# Substitutions in a minibinder against a KTSC domain-containing protein

The target was a KTSC domain-containing protein from Verrucomicrobiota: MKVLFFPMVCLASFAVADDFKTNAGKEYKNVTVSRIEPDGIVVKTKSGITKVYFTELPREVQDRFHYDPQKATAFSAEQSANYAAHQKQEEEAQHQQEEAAAKNKAILAQQEAAKNRIQSLQNRYAALQREEDTLLQQIGEAKQPGPAHRVGKKLEHQPNPQKSQLPLLQSHLSDVRHEKKQVSKELEKAQR

The starting design was a minibinder of 63 residues: MNLPPLPREFPSFDAARAWFEKNLGVARRALAQARAEGAPPEVVAGYERAERQLLEIRREFLS

This is the structural model for those sequences.
């Protein structure tokens, strides 16, 4: 979009207070004309600033400020075009900012999701390690001789009541080790 | 840089001052950014012209 300029039709500011009455009867008393534009005057009141268009003013006032309807129309058309270009530029800038923000938000969400997946896999691996350690301890206990008791002058060991669990414990250990290996593969993949 | 359109009316001098302060801030930041990026001379001149125009209009409105 091409740069808009704000053309200055330069008459100096008027220091003298003045009165104006519009064709519709609105009065501007004790105002200062701060700026003259081809299509109107900018007046300073005691409370604020407003533009009064020459089309709102009597012909006597229009002649006083050398109102030229063709120049005013050209100026108004230029200001309308500048307004439209500014609005388009603001909309485009806002849209680009919203797109960048949405893109950044999506990137951060993806990074957080990847981080959460890694942490979930690490927690699962640690839980499987604890389960493996427990199973190894139980298997070790199941392989021990049973309690000792005296039969005459000899010590003998009773059968270990946990020994019947060995096949189940060993099967479960195999399953845990398999899952640990799968989780380790997924963790390595997620960290690449 | 496209200048924002002047409002037809400011309901108070404080509203006018705030409008100019905001838009001068925007223009000055755009000029500083253009200079830092090494923008072409005609682009920098456009931002400089926009700032000067806003300052002159503010002087006419608020002096």
């Amino acid at each position: 979009m091409k740069v808009l300029f704000f053309p200055m039709v330069c008459l100096a500011s008027f220091a003298v207070a003045d009165d104006f009455k519009t064709n519709a009867g609105k009065e501007y008393k004790n105002v200062t004309v701060s700026r003259i534009e081809p299509d109107g005057i900018v007046v300073k009141t005691k409370s604020g600033i407003t533009k009064v268009y020459f089309t709102e003013l009597p012909r006597e006032v229009q002649d006083r400020f050398h109102y030229d309807p063709q120049k005013a129309t050209a100026f108004s058309a230029e200001q309308s075009a500048n307004y439209a270009a500014h609005q388009k530029q603001e909309e485009e800038a806002q849209h680009q900012q919203e797109e960048a923000a949405a893109k950044n938000k999506a990137i951060l969400a993806q990074q957080e999701a990847a981080k959460n997946r890694i942490q979930s896999l690490q927690n699962r691996y640690a839980a499987l390690q604890r389960e493996e350690d427990t199973l190894l301890q139980q298997i070790g206990e199941a392989k021990q001789p049973g309690p000792a008791h005296r039969v005459g002058k000899k010590l003998e060991h009773q059968p270990n009541p946990q020994k019947s669990q060995l096949p189940l414990l060993q099967s479960h250990l195999s399953d845990v080790r398999h899952e640990k290996k799968q989780v380790s593969k997924e963790l390595e993949k997620a960290q690449r | 840089m496209n200048l924002p359109p002047l409002p037809r009316e400011f309901p108070s001098f404080d509203a006018a001052r705030a409008w100019f302060e905001k838009n001068l801030g925007v223009a000055r930041r755009a000029l500083a950014q253009a200079r830092a990026e090494g923008a072409p001379p005609e682009v920098v001149a456009g931002y400089e012209r926009a700032e000067r125009q806003l300052l002159e209009i503010r002087r006419e409105f608020l002096s």

The site comprised target strands bearing Arg35, Val42, Lys44 and Ile49 to Tyr53, the turn around Ser47, nearby Glu56, and a helix presenting Gln79 to Glu90. The binder met it with a long N-terminal loop and parts of two helices. All structures and binding outcomes described here were computed rather than measured.

## I57R, E60Q and F61Y

The I57R, E60Q and F61Y variant showed a loss of predicted binding relative to the starting design. Binder Glu60 had formed a salt bridge with target Arg35, while binder Phe61 lay against target Arg35, Val42 and Ile49. The variant could not be placed reliably. Removing an acid and adding an arginine near Arg35 may have been electrostatically unfavorable.

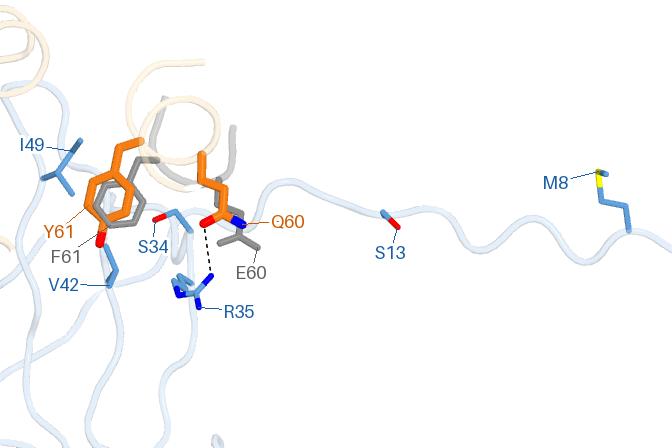
F61Y and E60Q near target Arg35, Val42 and Ile49, with old side chains gray, new ones orange and target residues blue. Throughout, dashed lines are the polar contacts of just the one model drawn; the text counts only contacts that most of the models share.

## L3H, F10W and Q53L

L3H, F10W and Q53L were flagged for a predicted loss of affinity, and the starting design remained the current lead. Binder Phe10 had rested on target Ile49 and paired with its backbone. No dependable complex emerged, so it is only an inference that the larger tryptophan disturbed this pairing.

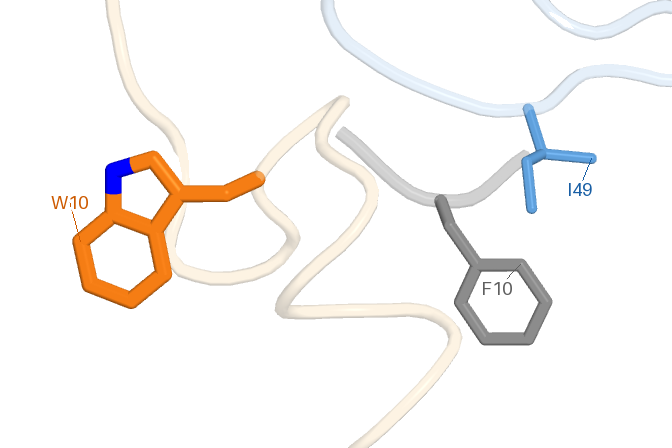
F10W beside target Ile49, with the variant overlaid on the earlier pose.

## A30Q and F61L

With A30Q and F61L, predicted affinity increased greatly, and this variant became the current lead. Binder position 30 made no persistent contact before or after. Binder Leu61 kept the hydrophobic contacts with target Val42 and Ile49 and added a backbone hydrogen bond to target Lys44, while binder Ile57 took over the packing against target Arg35. The smaller side chain plausibly let the helix sit better, although F61L was not tested alone.

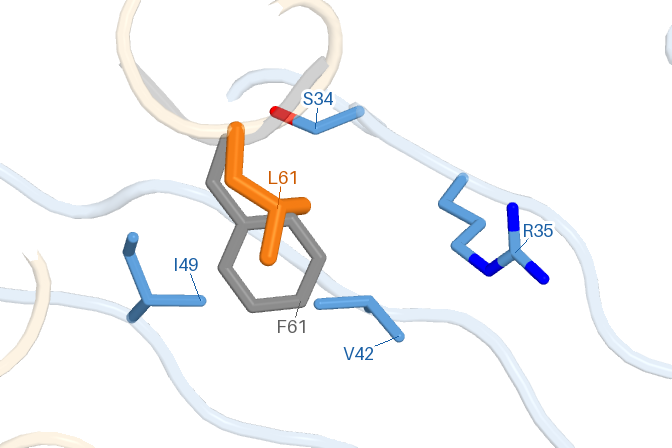
F61L among target Ser34, Arg35, Val42 and Ile49.

## P4N, F13N and L61V

P4N, F13N and L61V made a predicted winner for binding, and all were carried forward. Binder Asn4 kept proline's contact with target His86 and added a backbone hydrogen bond to it. Binder Pro5 shifted from that histidine to target Gln79 and Asn82, and binder Arg8 gained a backbone hydrogen bond to target Thr50.

These gains apparently outweighed the costs: binder Asn13 gave up phenylalanine's packing on the target's turn, and binder Val61 retained only the contact with target Ile49.

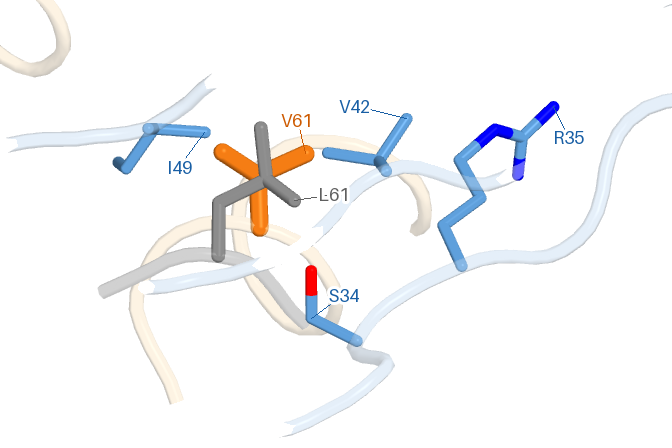
L61V near target Ser34, Arg35, Val42 and Ile49.

## R8H, Q30S and V61Y

For R8H, Q30S and V61Y, computed binding was sharply down, with no trustworthy bound arrangement. In the current lead, binder Arg8 made backbone hydrogen bonds to target Thr50 and Lys51, lay against target Tyr53 and formed a salt bridge with target Glu56. Histidine, shorter and mostly neutral, would hardly preserve that bridge. Binder Gln30 had by now acquired a hydrogen bond to target Gln89, which serine might not reach, and tyrosine returned bulk to position 61.

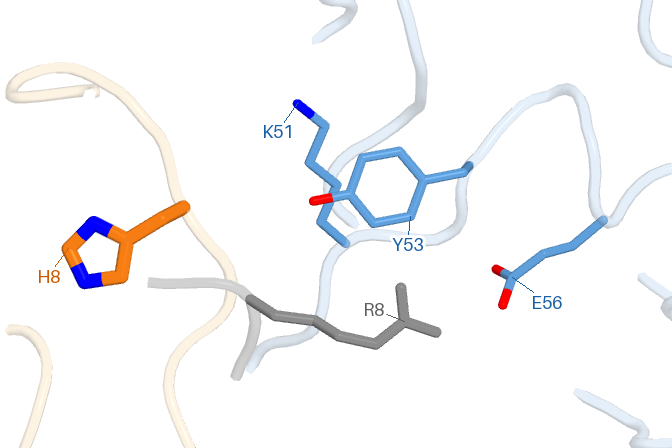
R8H overlaid on the earlier pose, near target Lys51, Tyr53 and Glu56.

## R8H, S12Y and E60R

The R8H, S12Y and E60R variant gave a large predicted loss of binding relative to the current lead. Binder Ser12 had only grazed the target, but the other substitutions removed the salt-bridge partners of target Glu56 and Arg35 and put a positive charge near the latter. Electrostatics offered a likely explanation, though the model yielded no reliable complex.

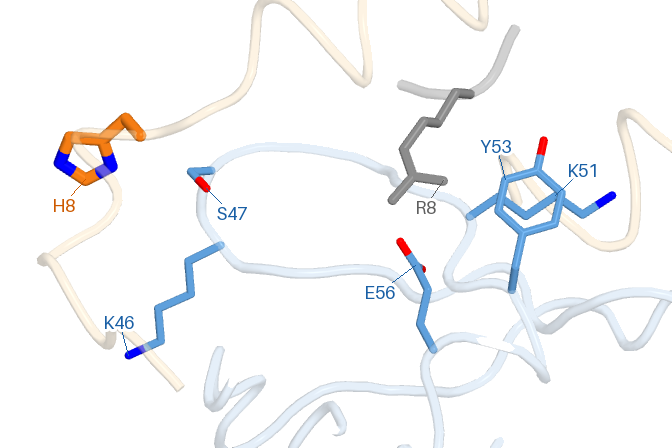
R8H superposed on the earlier pose, with target Lys46, Ser47, Lys51, Tyr53 and Glu56.

## F20L and E60Q

F20L and E60Q drew a flag for a large predicted affinity loss, and the binder's placement became uncertain. Binder Phe20 had no lasting target contact, so leucine may have acted through the binder's own fold. Glutamine at position 60 removed the charge facing target Arg35. This variant could not separate the two effects.

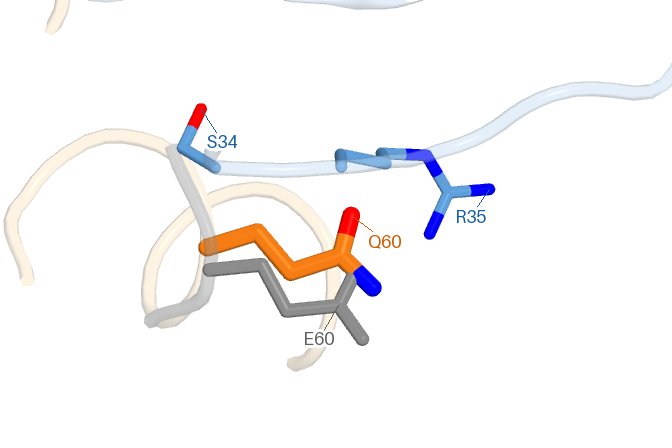
E60Q beside target Ser34 and Arg35, overlaid on the earlier pose.

## N4P and N13F

Following the reversions N4P and N13F, predicted affinity decreased against the current lead. Binder Phe13 regained contact with target Ser47, Gly48 and Ile49. Binder Pro4 still touched target His86 but lost the backbone hydrogen bond. Proline has no amide hydrogen and restricts the backbone, which may have cost more than the aromatic ring recovered.

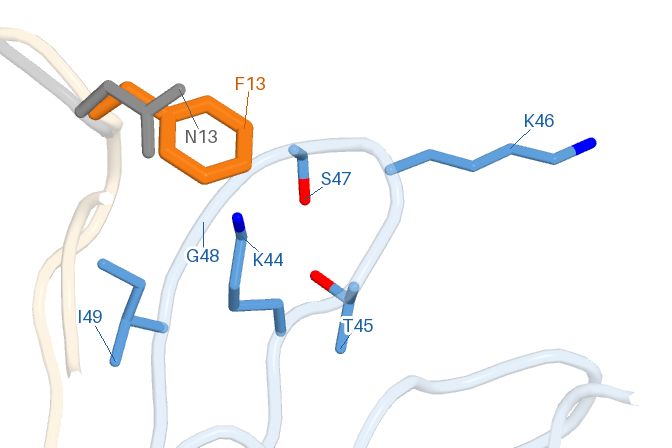
N13F beside the target segment from Lys44 to Ile49.

## N2T, R8M and E60K

N2T, R8M and E60K lost heavily in predicted binding and produced no credible pose. Binder Asn2 had contacted target Asn82 and His86. Methionine at binder position 8 offered length but no charge for target Glu56, and lysine at position 60 would be expected to repel target Arg35.

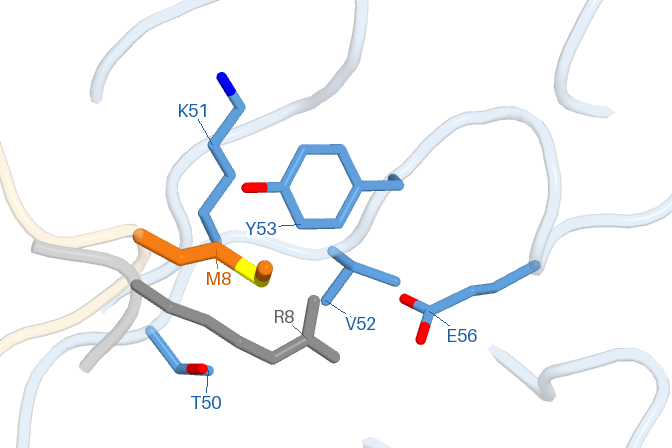
R8M on the earlier pose, near target Thr50, Lys51, Tyr53 and Glu56.

## L3A, N13F and E60Q

For L3A, N13F and E60Q, computed binding was up, making this the current lead. Binder Phe13 covered target Lys44 and Lys46 through Ile49, a turn whose glycine leaves room for a flat ring. Binder Gln60 replaced the salt bridge to target Arg35 with a hydrogen bond and packing. Binder Ala3 remained peripheral, while binder Met1 gained contact with target His86 and Gln89, and binder Leu6 with target Val42.

N13F and E60Q had both appeared in losing variants, so their companions, such as N4P and F20L, became the likelier causes of those losses.

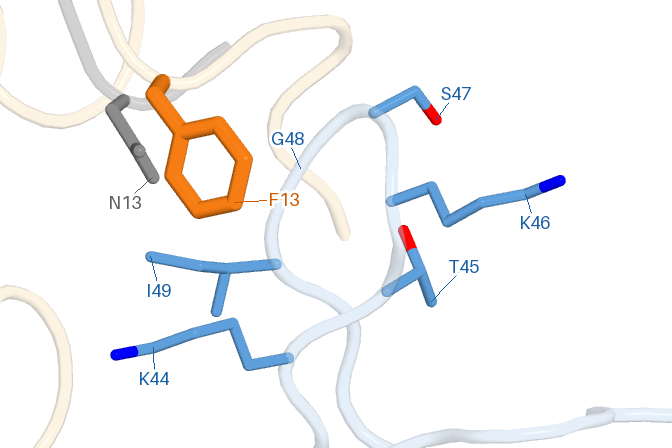
N13F against target Lys44, Lys46, Ser47, Gly48 and Ile49.

## E9T, K22Y and L62M

The E9T, K22Y and L62M variant fell far below the current lead in predicted binding. Binder Glu9 had rested on target Thr50 and binder Leu62 on target Ile49, whereas binder Lys22 merely brushed target Glu90. With no reliable structure for the variant, these contacts did not explain so large a loss.

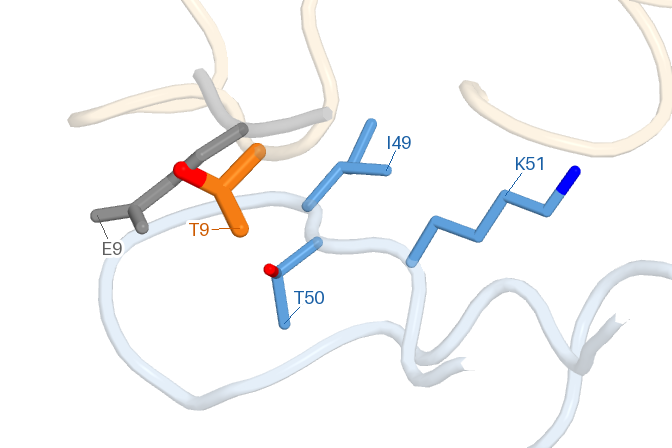
E9T overlaid on the earlier pose, beside target Ile49, Thr50 and Lys51.

## N4H, V61K and S63D

N4H, V61K and S63D were flagged for a steep predicted drop in affinity, with no convincing complex. Lysine put a charge where binder Val61 had met the hydrophobic target Ile49, a plausible penalty. The backbone hydrogen bonds from binder Asn4 to target His86 and from binder Ser63 to target Lys44 may also have suffered.

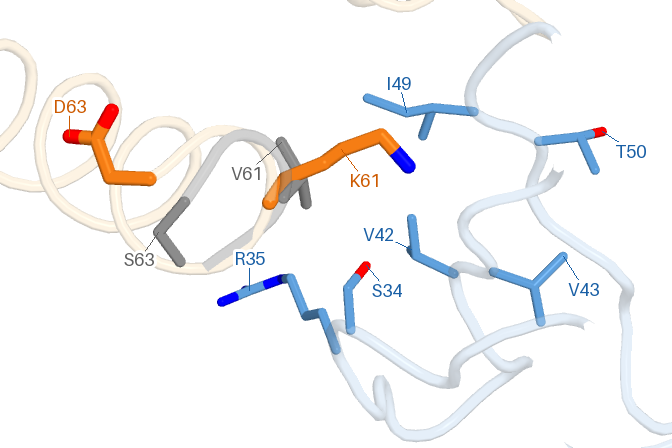
V61K and S63D on the earlier pose, near target Arg35, Val42 and Ile49.

## A3Y, N4T and P5E

After A3Y, N4T and P5E, modelled affinity decreased greatly. Binder Pro5 had nestled against target Gln79, Asn82 and Tyr83, whereas glutamate scarcely reached Gln79. Binder Thr4 still touched target His86, but the backbone hydrogen bonds from binder positions 2 and 4 disappeared, as did some packing by binder Met1 and Leu6. The loop seemed to have loosened, perhaps for want of proline's rigid, nonpolar ring.

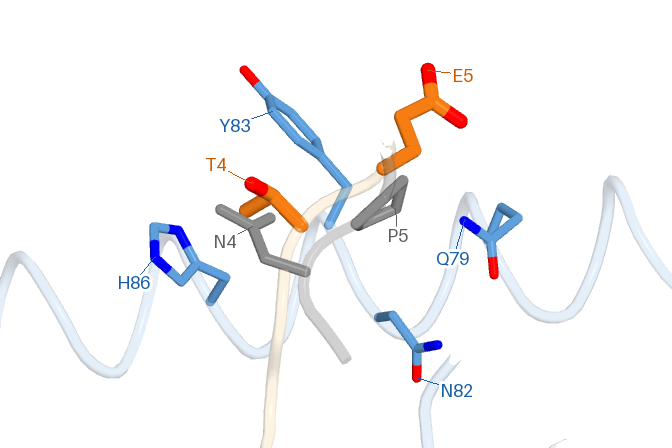
P5E and N4T facing target Gln79, Asn82, Tyr83 and His86.

## N2Q, L6R and Q30M

N2Q, L6R and Q30M made a predicted loser for binding by a wide margin, leaving the pose unresolved. Binder Asn2 had hydrogen-bonded to target Asn82 and His86, and binder Gln30 to target Gln89. Lengthening the first amide and removing the second may have broken these bonds, while arginine brought charge to binder Leu6's hydrophobic contact with target Val42.

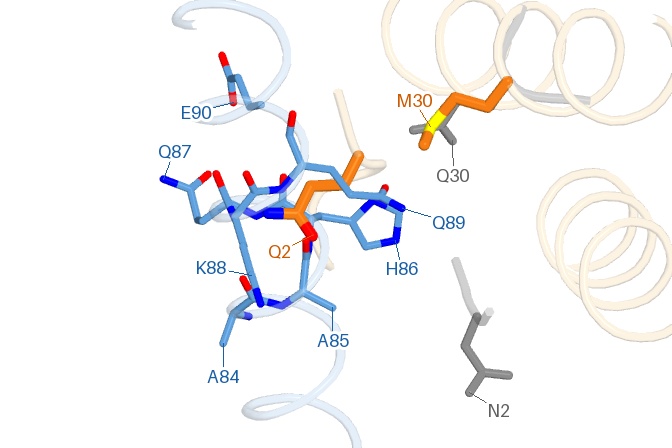
N2Q and Q30M superposed on the earlier pose, along target Ala84 to Glu90.

## F13M, V61I and L62I

For F13M, V61I and L62I, computed binding was essentially flat, and the current lead was retained. Binder Met13 held target Lys44 and Ile49 but lost the turn between them. Binder Ile61 kept target Ile49 and added Ser34, while binder Ile62 slipped off Ile49 and binder Leu6 left target Val42. This patch appeared to tolerate exchanges among hydrophobic side chains.

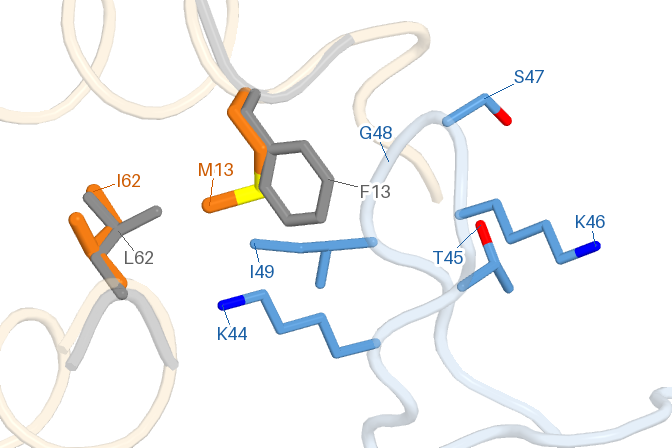
F13M and L62I around target Lys44 to Ile49.

## A3Y, P11N and Q60E

The A3Y, P11N and Q60E variant showed approximate parity with the current lead in predicted binding and was not adopted. Binder Tyr3 and Asn11, like their predecessors, only skimmed the target. Binder Glu60 restored the salt bridge with target Arg35, but binder Met1 and Leu6 lost their packing, possibly offsetting any benefit.

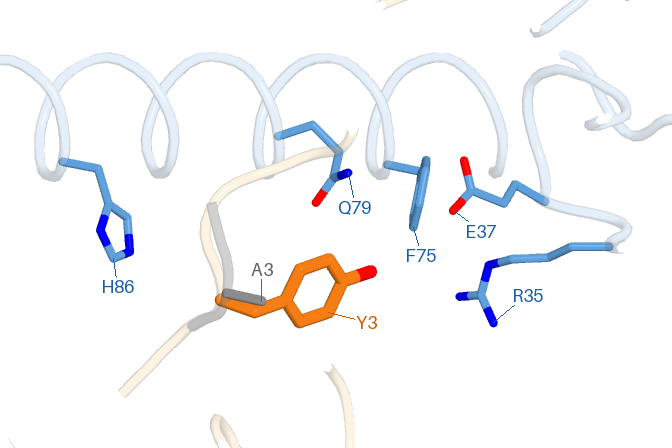
A3Y near target Arg35, Glu37, Phe75, Gln79 and His86.

## The design with L3A, P4N, A30Q, E60Q and F61V

The best design overall, far ahead of the start in predicted binding, was the one reached through L3A, N13F and E60Q: MNANPLPREFPSFDAARAWFEKNLGVARRQLAQARAEGAPPEVVAGYERAERQLLEIRRQVLS

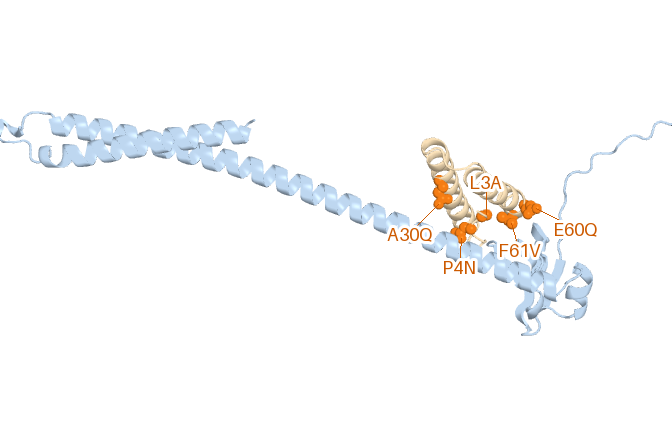
The final complex, with the target pale blue, the binder pale orange and side chains that differ from the start as orange spheres.

Because substitutions came in groups, the preferences at individual positions remain inferences. Along the target helix, the predictions favored a binder loop with Asn2 and Asn4 for hydrogen bonding and Pro5 for packing. Along the target strands, they favored binder Arg8, long and positive, opposite target Tyr53 and Glu56, with binder Phe10 paired against target Ile49.

Around target Val42 and Ile49, the predictions favored hydrophobic binder residues: leucine at position 6, phenylalanine or possibly methionine at 13, and an aliphatic rather than aromatic side chain at 61. Either glutamine or glutamate at binder position 60 suited target Arg35. The changes to avoid, by the same predictions, were replacing binder Arg8 or Pro5, returning proline to position 4, and placing positive charge near target Arg35 or against the hydrophobic patch.